Side-chain swaps in a nanobody against a bacterial serine protease

The nanobody covered a patch of the protease made of exposed strands, neighbouring loops and parts of helices. This surface mixed aromatic and other nonpolar side chains with accessible backbone and several acidic groups. All structures and binding outcomes described here were computed by a model, not measured.

Target sequence: MKNHGLAALAMFALTAAAPAPGERGAGAFERAMLDGQNEARAAAGVPPLTWDDRLAADAAVWADHIAETGRFEHSTWPRGGDPAGEGENLWMGSRGYFSYAQMVDTWVDEQRYFVDGAMPNLSTTGNWRDVGHYTQIIWRGTTRVGCALASGGDNDFVVCRYSSPGNVMGSRAR

Starting nanobody: DVQLQASGGGSVQAGGSLRLSCVASQNFKRYYETGWYRQVPGSQRERVALIFRDPTHYAGSVEGRFTISRDNAKNSIYLQMNNLKPEDSAVYYCRAISERLYWGQGTQVTVSS

Predicted starting complex, target first:
């Protein structure tokens, strides 16, 4: 009687390969930041953002500050509730691990908690900060974005700045 | 406030296995990155394994020997470490990222030759 040992061989669990670090480089970063956010805006029915180099320069100053100090926090410059200032999204993750598109995806995925109401009533969780990156991305009144990447310690950091600022109290995202 | 508690370290002979656990005080589905790092005294901390949503990633030195997993029902992540080698000896730390970076306290792994 022959043995069926061949069938016992090597049903290794196939795992999906981890996503490679995506395309990285100055042009690739700008494209990924803009494309990912504009995909979300198109899905939300709002006009696309345009890239603004001055906002990107402002973002770079703050991203470098975070990387140098290790203090992952929003800037206080004119953002302290002044709607004429710049909106700000922050991201942090393991250094060299995430593609640029994945960084944007972490913000856009907040959509799963989004409720289309007036600020601060934007989230099924009762806390608008749980969706605040997403709502800034799709904010109809925002027309321009600029972003920067910096690295420090074990982490990469991304800062995006927006004009006009989103998440305005009493207003709707779209 | 979120707390991460790592456990499961200990001493083992080369070729042996250990399973590390990390339990969060709050629901893990708020974290987009979870993983394990390790550090030998006097050396830089190194990345061992990560979970970002679906995909996992491993340091080349542990690939094929270590498996990271997450159990959201238990608010836990695990590191199954097989075929341990003396160079795997280190303090192992879990971490999680959402709106902030959270680190667990370390758990010592010692592999004797």
């Amino acid at each position: 009687m022959k043995n069926h040992g061949l069938a016992a061989l090597a049903m290794f669990a196939l795992t999906a390969a981890a996503p490679a670090p995506g395309e990285r480089g100055a042009g690739a970063f700008e494209r990924a930041m803009l494309d990912g956010q504009n995909e979300a805006r198109a899905a939300a029915g709002v006009p696309p953002l345009t890239w603004d180099d001055r906002l990107a320069a402002d973002a770079a100053v703050w991203a470098d500050h975070i990387a140098e100090t290790g203090r992952f926090e929003h800037s206080t410059w004119p953002r302290g509730g002044d709607p004429a200032g710049e909106g700000e999204n922050l991201w942090m993750g393991s250094r060299g691990y995430f593609s640029y598109a994945q960084m944007v995806d972490t913000w856009v995925d907040e959509q799963r908690y989004f409720v289309d109401g007036a600020m601060p009533n934007l989230s099924t969780t009762g806390n608008w900060r749980d969706v605040g990156h997403y709502t800034q991305i799709i904010w109809r009144g925002t027309t321009r974005v600029g972003c920067a990447l910096a690295s420090g310690g074990d982490n990469d950091f991304v800062v995006c700045r927006y004009s006009s600022p989103g998440n305005v109290m009493g207003s709707r995202a779209r | 406030d979120v707390q991460l508690q790592a456990s499961g370290g200990g001493s083992v002979q080369a070729g042996g296995s250990l399973r590390l656990s990390c339990v969060a005080s709050q629901n893990f589905k708020r974290y987009y990155e979870t993983g394990w790092y390790r550090q030998v005294p006097g050396s830089q901390r190194e990345r061992v394994a990560l979970i970002f949503r679906d995909p996992t990633h491993y340091a080349g030195s542990v690939e094929g020997r270590f498996t990271i997993s997450r159990d959201n029902a238990k608010n836990s992540i695990y590191l199954q470490m097989n075929n341990l080698k003396p160079e795997d000896s280190a303090v192992y730390y879990c971490r999680a990222i959402s709106e902030r970076l959270y680190w667990g306290q370390g758990t010592q792994v010692t592999v004797s030759s």

Positions were numbered sequentially along each chain, without an antibody scheme. Every swap was in the binder, and each mutant was compared with the parent, meaning the best design up to that point.

For the mutant with Y to N at position 32 (CDR1), L to S at 50 (CDR2) and L to I at 101 (CDR3), expected binding was far weaker than the parent's. Y32 had lain against target W91, F98 and T106 and hydrogen-bonded to the backbone of M92, while L50 met target Y97 and L101 met M92. No reliable pose emerged. Lost nonpolar surface was a plausible cause, though no single swap could be blamed.

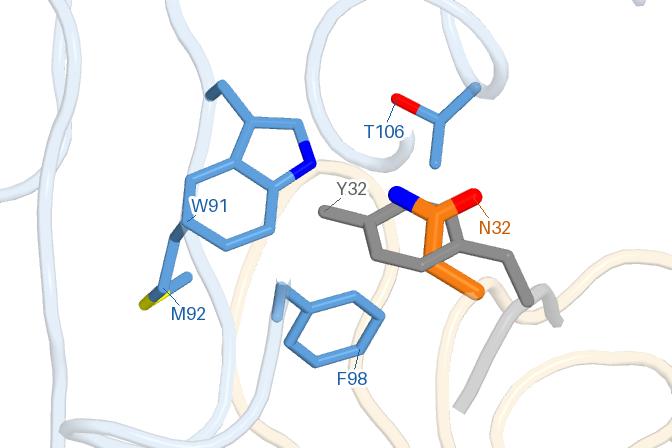
Y to N at position 32, laid onto the parent's pose near target W91, M92, F98 and T106, with the old side chain gray, the new one orange and the target blue. Here and below, any dashes link polar atoms that lie close in one sampled model; only those that persist from model to model count as bonds in the text.

R to K at position 53 (CDR2) with R to V at 95 (CDR3) was assessed as binding far more weakly in the model. R53 had formed a salt bridge with target D109, and binder R95 had hydrogen-bonded to target S94 and N155, which a valine side chain cannot do. The binder adopted a different pose, with neither new residue in steady contact.

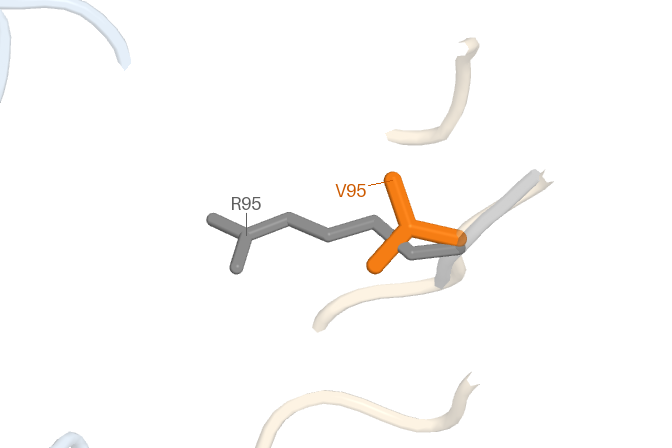
R to V at position 95, with the old binder laid onto the new pose and no target residue close enough to draw.

The mutant with Y to W at position 32, F to M at 52 (CDR2) and R to K at 53 showed a decline in predicted affinity. W32 kept the old contacts except target F98. M52 met target Y97 and F98 where F52 had met F98, Q102 and T106, and K53 preserved the salt bridge. The pose shifted, and the binder's framework lost its grip at Y37 (on target S94 and D154) and R47 (on the backbone of target R95), which may have contributed.

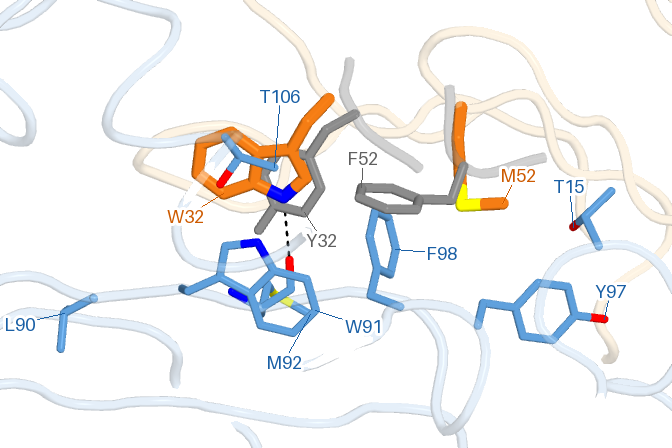
Y to W at position 32 and F to M at 52, with target W91, M92, Y97, F98 and T106.

Together, L to N at position 50, R to K at 53 and I to N at 97 (CDR3) were predicted to reduce affinity sharply. Binder I97 had rested on target M92 and G93, and L50 on target Y97. Polar amides replaced both hydrophobic side chains, and the model found no dependable pose.

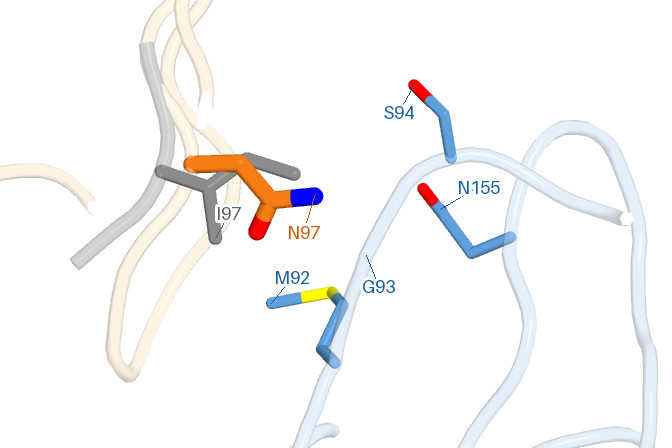
I to N at position 97, laid onto the parent's pose near target M92, G93, S94 and N155.

With L to Y at position 50 and H to F at 57 (CDR2), the binder was predicted to bind far worse. Both old residues had touched target Y97, and H57 had also hydrogen-bonded to it. No convincing pose remained. Added bulk or the loss of a polar group could have been responsible.

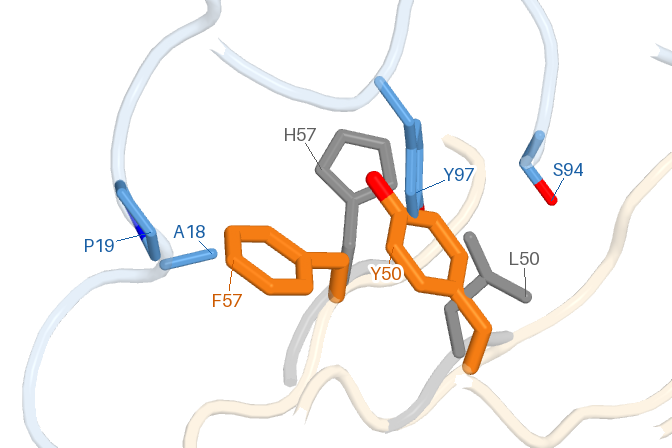
L to Y at position 50 and H to F at 57, laid onto the parent's pose near target S94 and Y97.

In silico, Y to H at position 32, R to K at 53 and E to S at 99 (CDR3) improved affinity, and this mutant became the parent. The smaller H32 ring kept all of tyrosine's contacts. K53 still paired with target D109, although it sat near the like-charged R112, and S99 grazed target H133 as well as the F72 that E99 had brushed. The pose shifted, taking binder E33 off target F98 and Y37 off S94 and D154, so the contacts did not readily explain the gain.

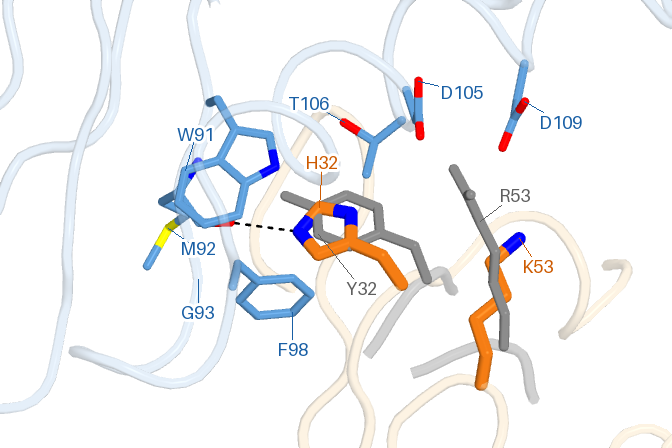
Y to H at position 32 and R to K at 53, with target W91, M92, F98, T106 and D109.

For F to H at position 52, expected binding was weaker than the new parent's. F52 had lain against target Y97 and F98, but histidine reached only F98. Binder H57 lost its hydrogen bond to Y97, while E33 regained contact with F98. A polar ring seemed a poor match for this aromatic pair.

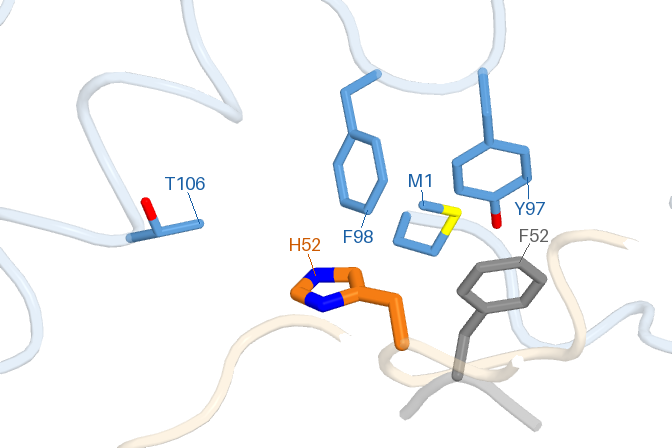
F to H at position 52, with target Y97 and F98.

The mutant with L to Q at position 50 and S to Y at 99 was also assessed as a weaker binder in the model. L50 had only skimmed target S94 and Y97, whereas Q50 hydrogen-bonded to S94. Y99 leaned on target R129 in place of serine's faint contacts with F72 and H133. These added contacts left the decline unexplained.

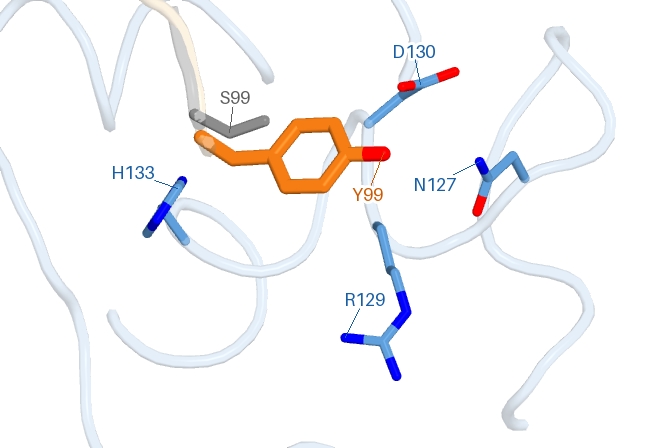
S to Y at position 99, with target N127, R129, D130 and H133.

H to Y at position 32 with S to E at 99 brought a decline in predicted affinity. Y32 kept target W91, T106 and the M92 backbone bond but lost F98, and E99 only brushed F72, R129 and H133. Because K53 stayed while the other two swaps were undone, the parent's advantage appeared to need H32, S99 or both.

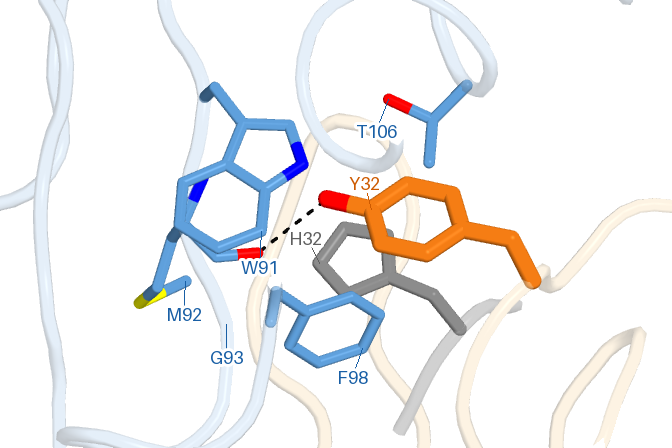
H to Y at position 32, with target W91, M92, F98 and T106.

L to N at position 50 was predicted to be about affinity-neutral, and the parent was retained. Leucine's light touch on target S94 and Y97 gave way to no lasting contact. The position apparently contributed little in this parent, hinting that the same swap had not alone caused the earlier triple mutant's large drop.

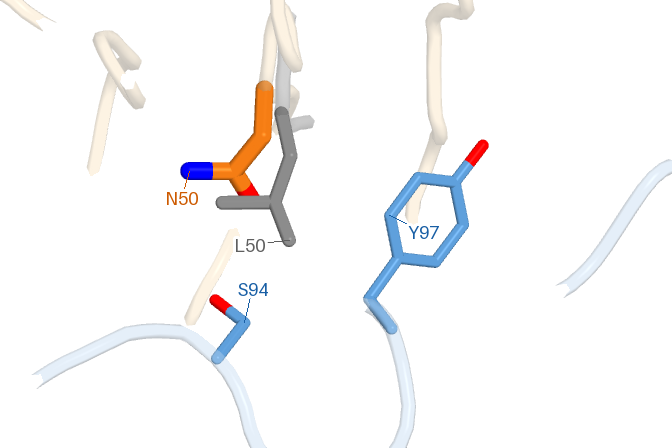
L to N at position 50, with target S94 and Y97.

With F to Y at position 52, the binder was expected to bind far worse. Tyrosine kept target F98 but traded Y97 for Q102, and the pose shifted, bringing binder R47 against Y97. The added hydroxyl may have been too long or too polar for the site.

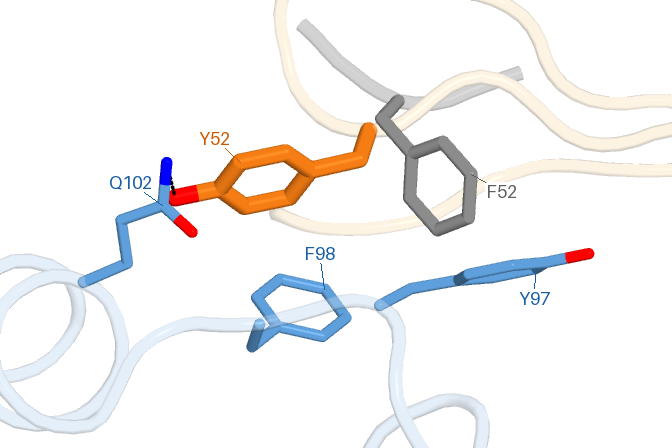
F to Y at position 52, with target Y97, F98 and Q102.

In silico, affinity fell steeply with E to L at position 33 (CDR1), S to N at 99 and L to F at 101. E33 had hydrogen-bonded to both the backbone and side chain of target S94, bonds that leucine could not supply. L101 had rested on target M92, while S99 had been marginal. The mutant had no reliable pose, and the loss of E33 was a plausible but untested cause.

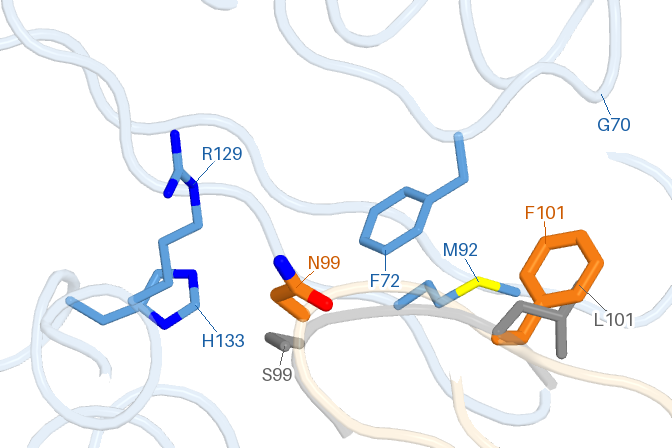
S to N at position 99 and L to F at 101, laid onto the parent's pose near target F72, M92, R129 and H133.

For H to Y at position 57 with R to M at 100 (CDR3), expected binding was stronger, and both swaps were carried forward. Y57 lay against target Y97 without histidine's hydrogen bond, so that bond seemed dispensable. M100, like the arginine, only grazed target F72. Either a broader ring or the removal of a charge could have helped.

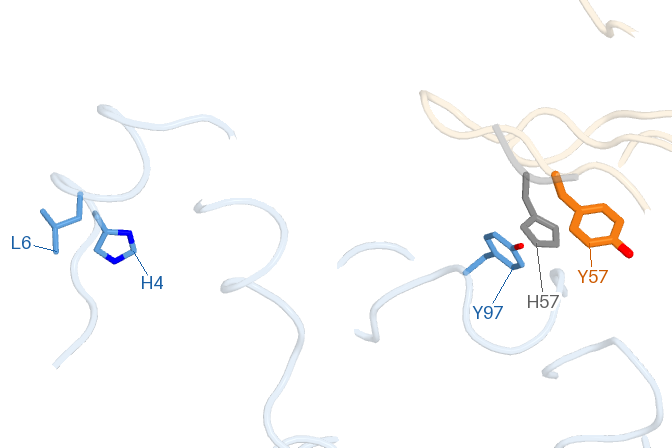
H to Y at position 57, with target H4, L6 and Y97.

F to W at position 52 with I to F at 97 was assessed as binding far more weakly in the model. In this parent, F52 touched target S94, Y97 and F98, and binder I97 touched M92. Both replacements were bulkier, and the lack of any trustworthy pose suggested crowding at one or both sites.

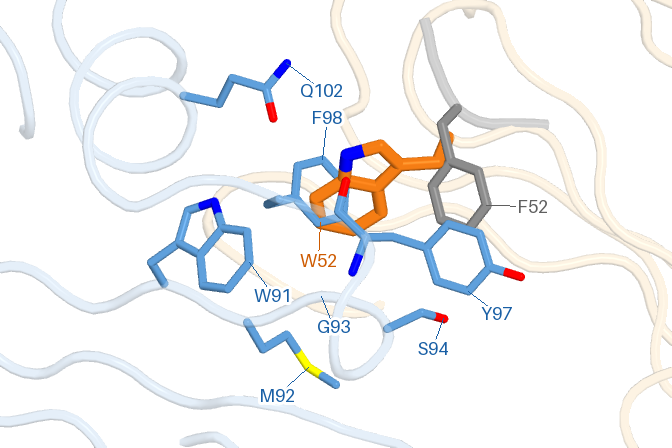
F to W at position 52, laid onto the parent's pose near target S94, Y97, F98 and Q102.

H to M at position 32 gave a large decline in predicted affinity. H32 had nestled against target W91, F98 and T106, with hydrogen bonds to W91 and the M92 backbone. Methionine held no steady contact and the pose moved, implying that a flexible nonpolar chain could not replace a hydrogen-bonding ring.

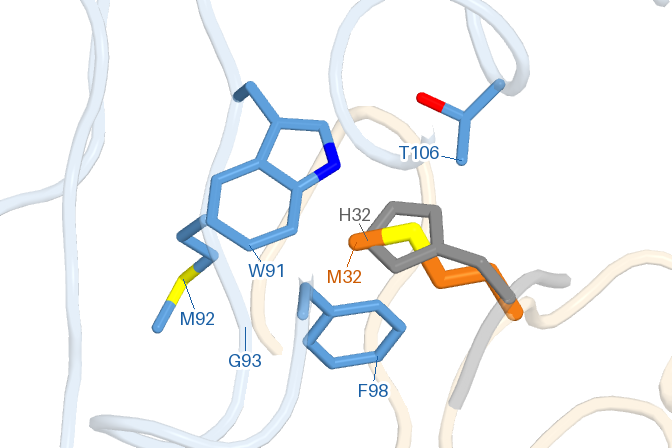
H to M at position 32, with target W91, M92, F98 and T106.

H to W at position 32 with R to N at 95 was predicted to be strongly affinity-reducing. The swaps replaced the well-connected histidine with a much larger ring and shortened a residue that had only lightly touched target M92, S94 and N155. No dependable pose was found. W32 had held a pose in an earlier mutant, so its size alone was not a certain explanation.

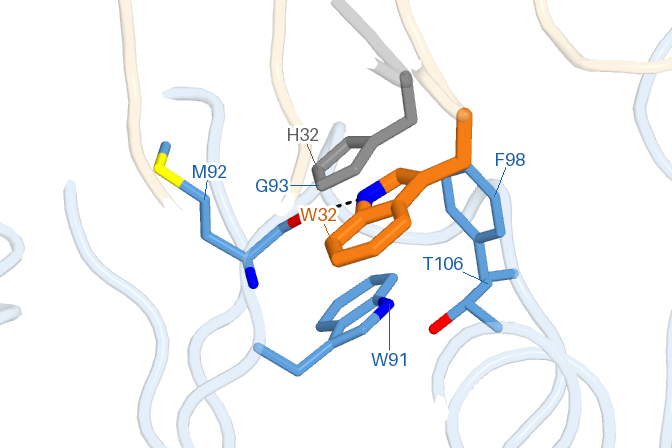
H to W at position 32, laid onto the parent's pose near target W91, M92, F98 and T106.

With F to I at position 52, the binder was predicted to bind better, and the swap was kept. Isoleucine gave up target S94 but stayed against Y97 and F98. The pose shifted, and binder R47 and R95 gained hydrogen bonds to target S94 and N155, respectively. A compact, branched hydrophobe may have let the binder settle more favorably.

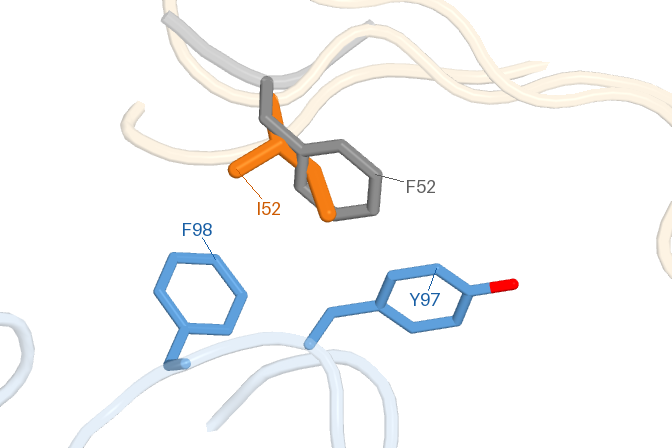
F to I at position 52, with the old binder laid onto the new pose beside target Y97 and F98.

That mutant was the best design overall, with a confidently modelled interface and predicted binding far stronger than the starting nanobody's. It carried H32, I52, K53, Y57, S99 and M100.

Final nanobody: DVQLQASGGGSVQAGGSLRLSCVASQNFKRYHETGWYRQVPGSQRERVALIIKDPTYYAGSVEGRFTISRDNAKNSIYLQMNNLKPEDSAVYYCRAISSMLYWGQGTQVTVSS

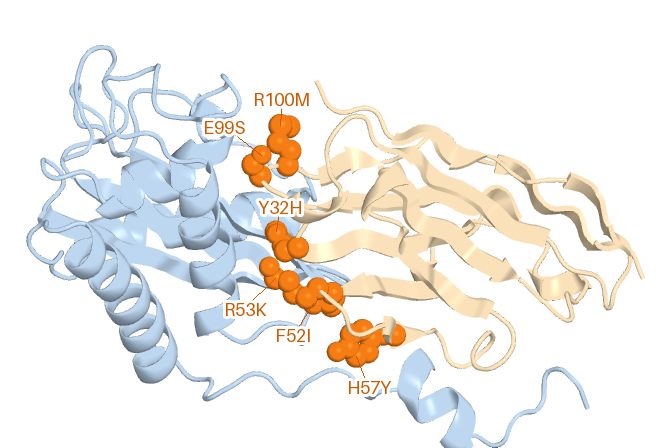
The final complex, with the target pale blue, the binder pale orange and side chains differing from the start as orange spheres.

On this target, the predictions favored a small hydrogen-bonding ring at binder position 32, set against target W91, F98, T106 and the M92 backbone. Target Y97 and F98 were best met by a compact hydrophobe at binder 52, with tyrosine at 57 also covering Y97. The favored design kept aliphatic residues at binder 97 and 101 over target M92, and used E33, R47 and R95 to hydrogen-bond to target S94 and N155. Positive side chains at binder 30 and 53 paired with target D130 and D109. Most of these retained residues were never tested singly, while position 50 tolerated asparagine.

The clearest things to avoid were methionine at binder 32 and polar rings at 52. Tryptophan at either site, removal of E33 or R95, and polar or bulky replacements at 97 also lowered predicted binding, though only in combination with other swaps.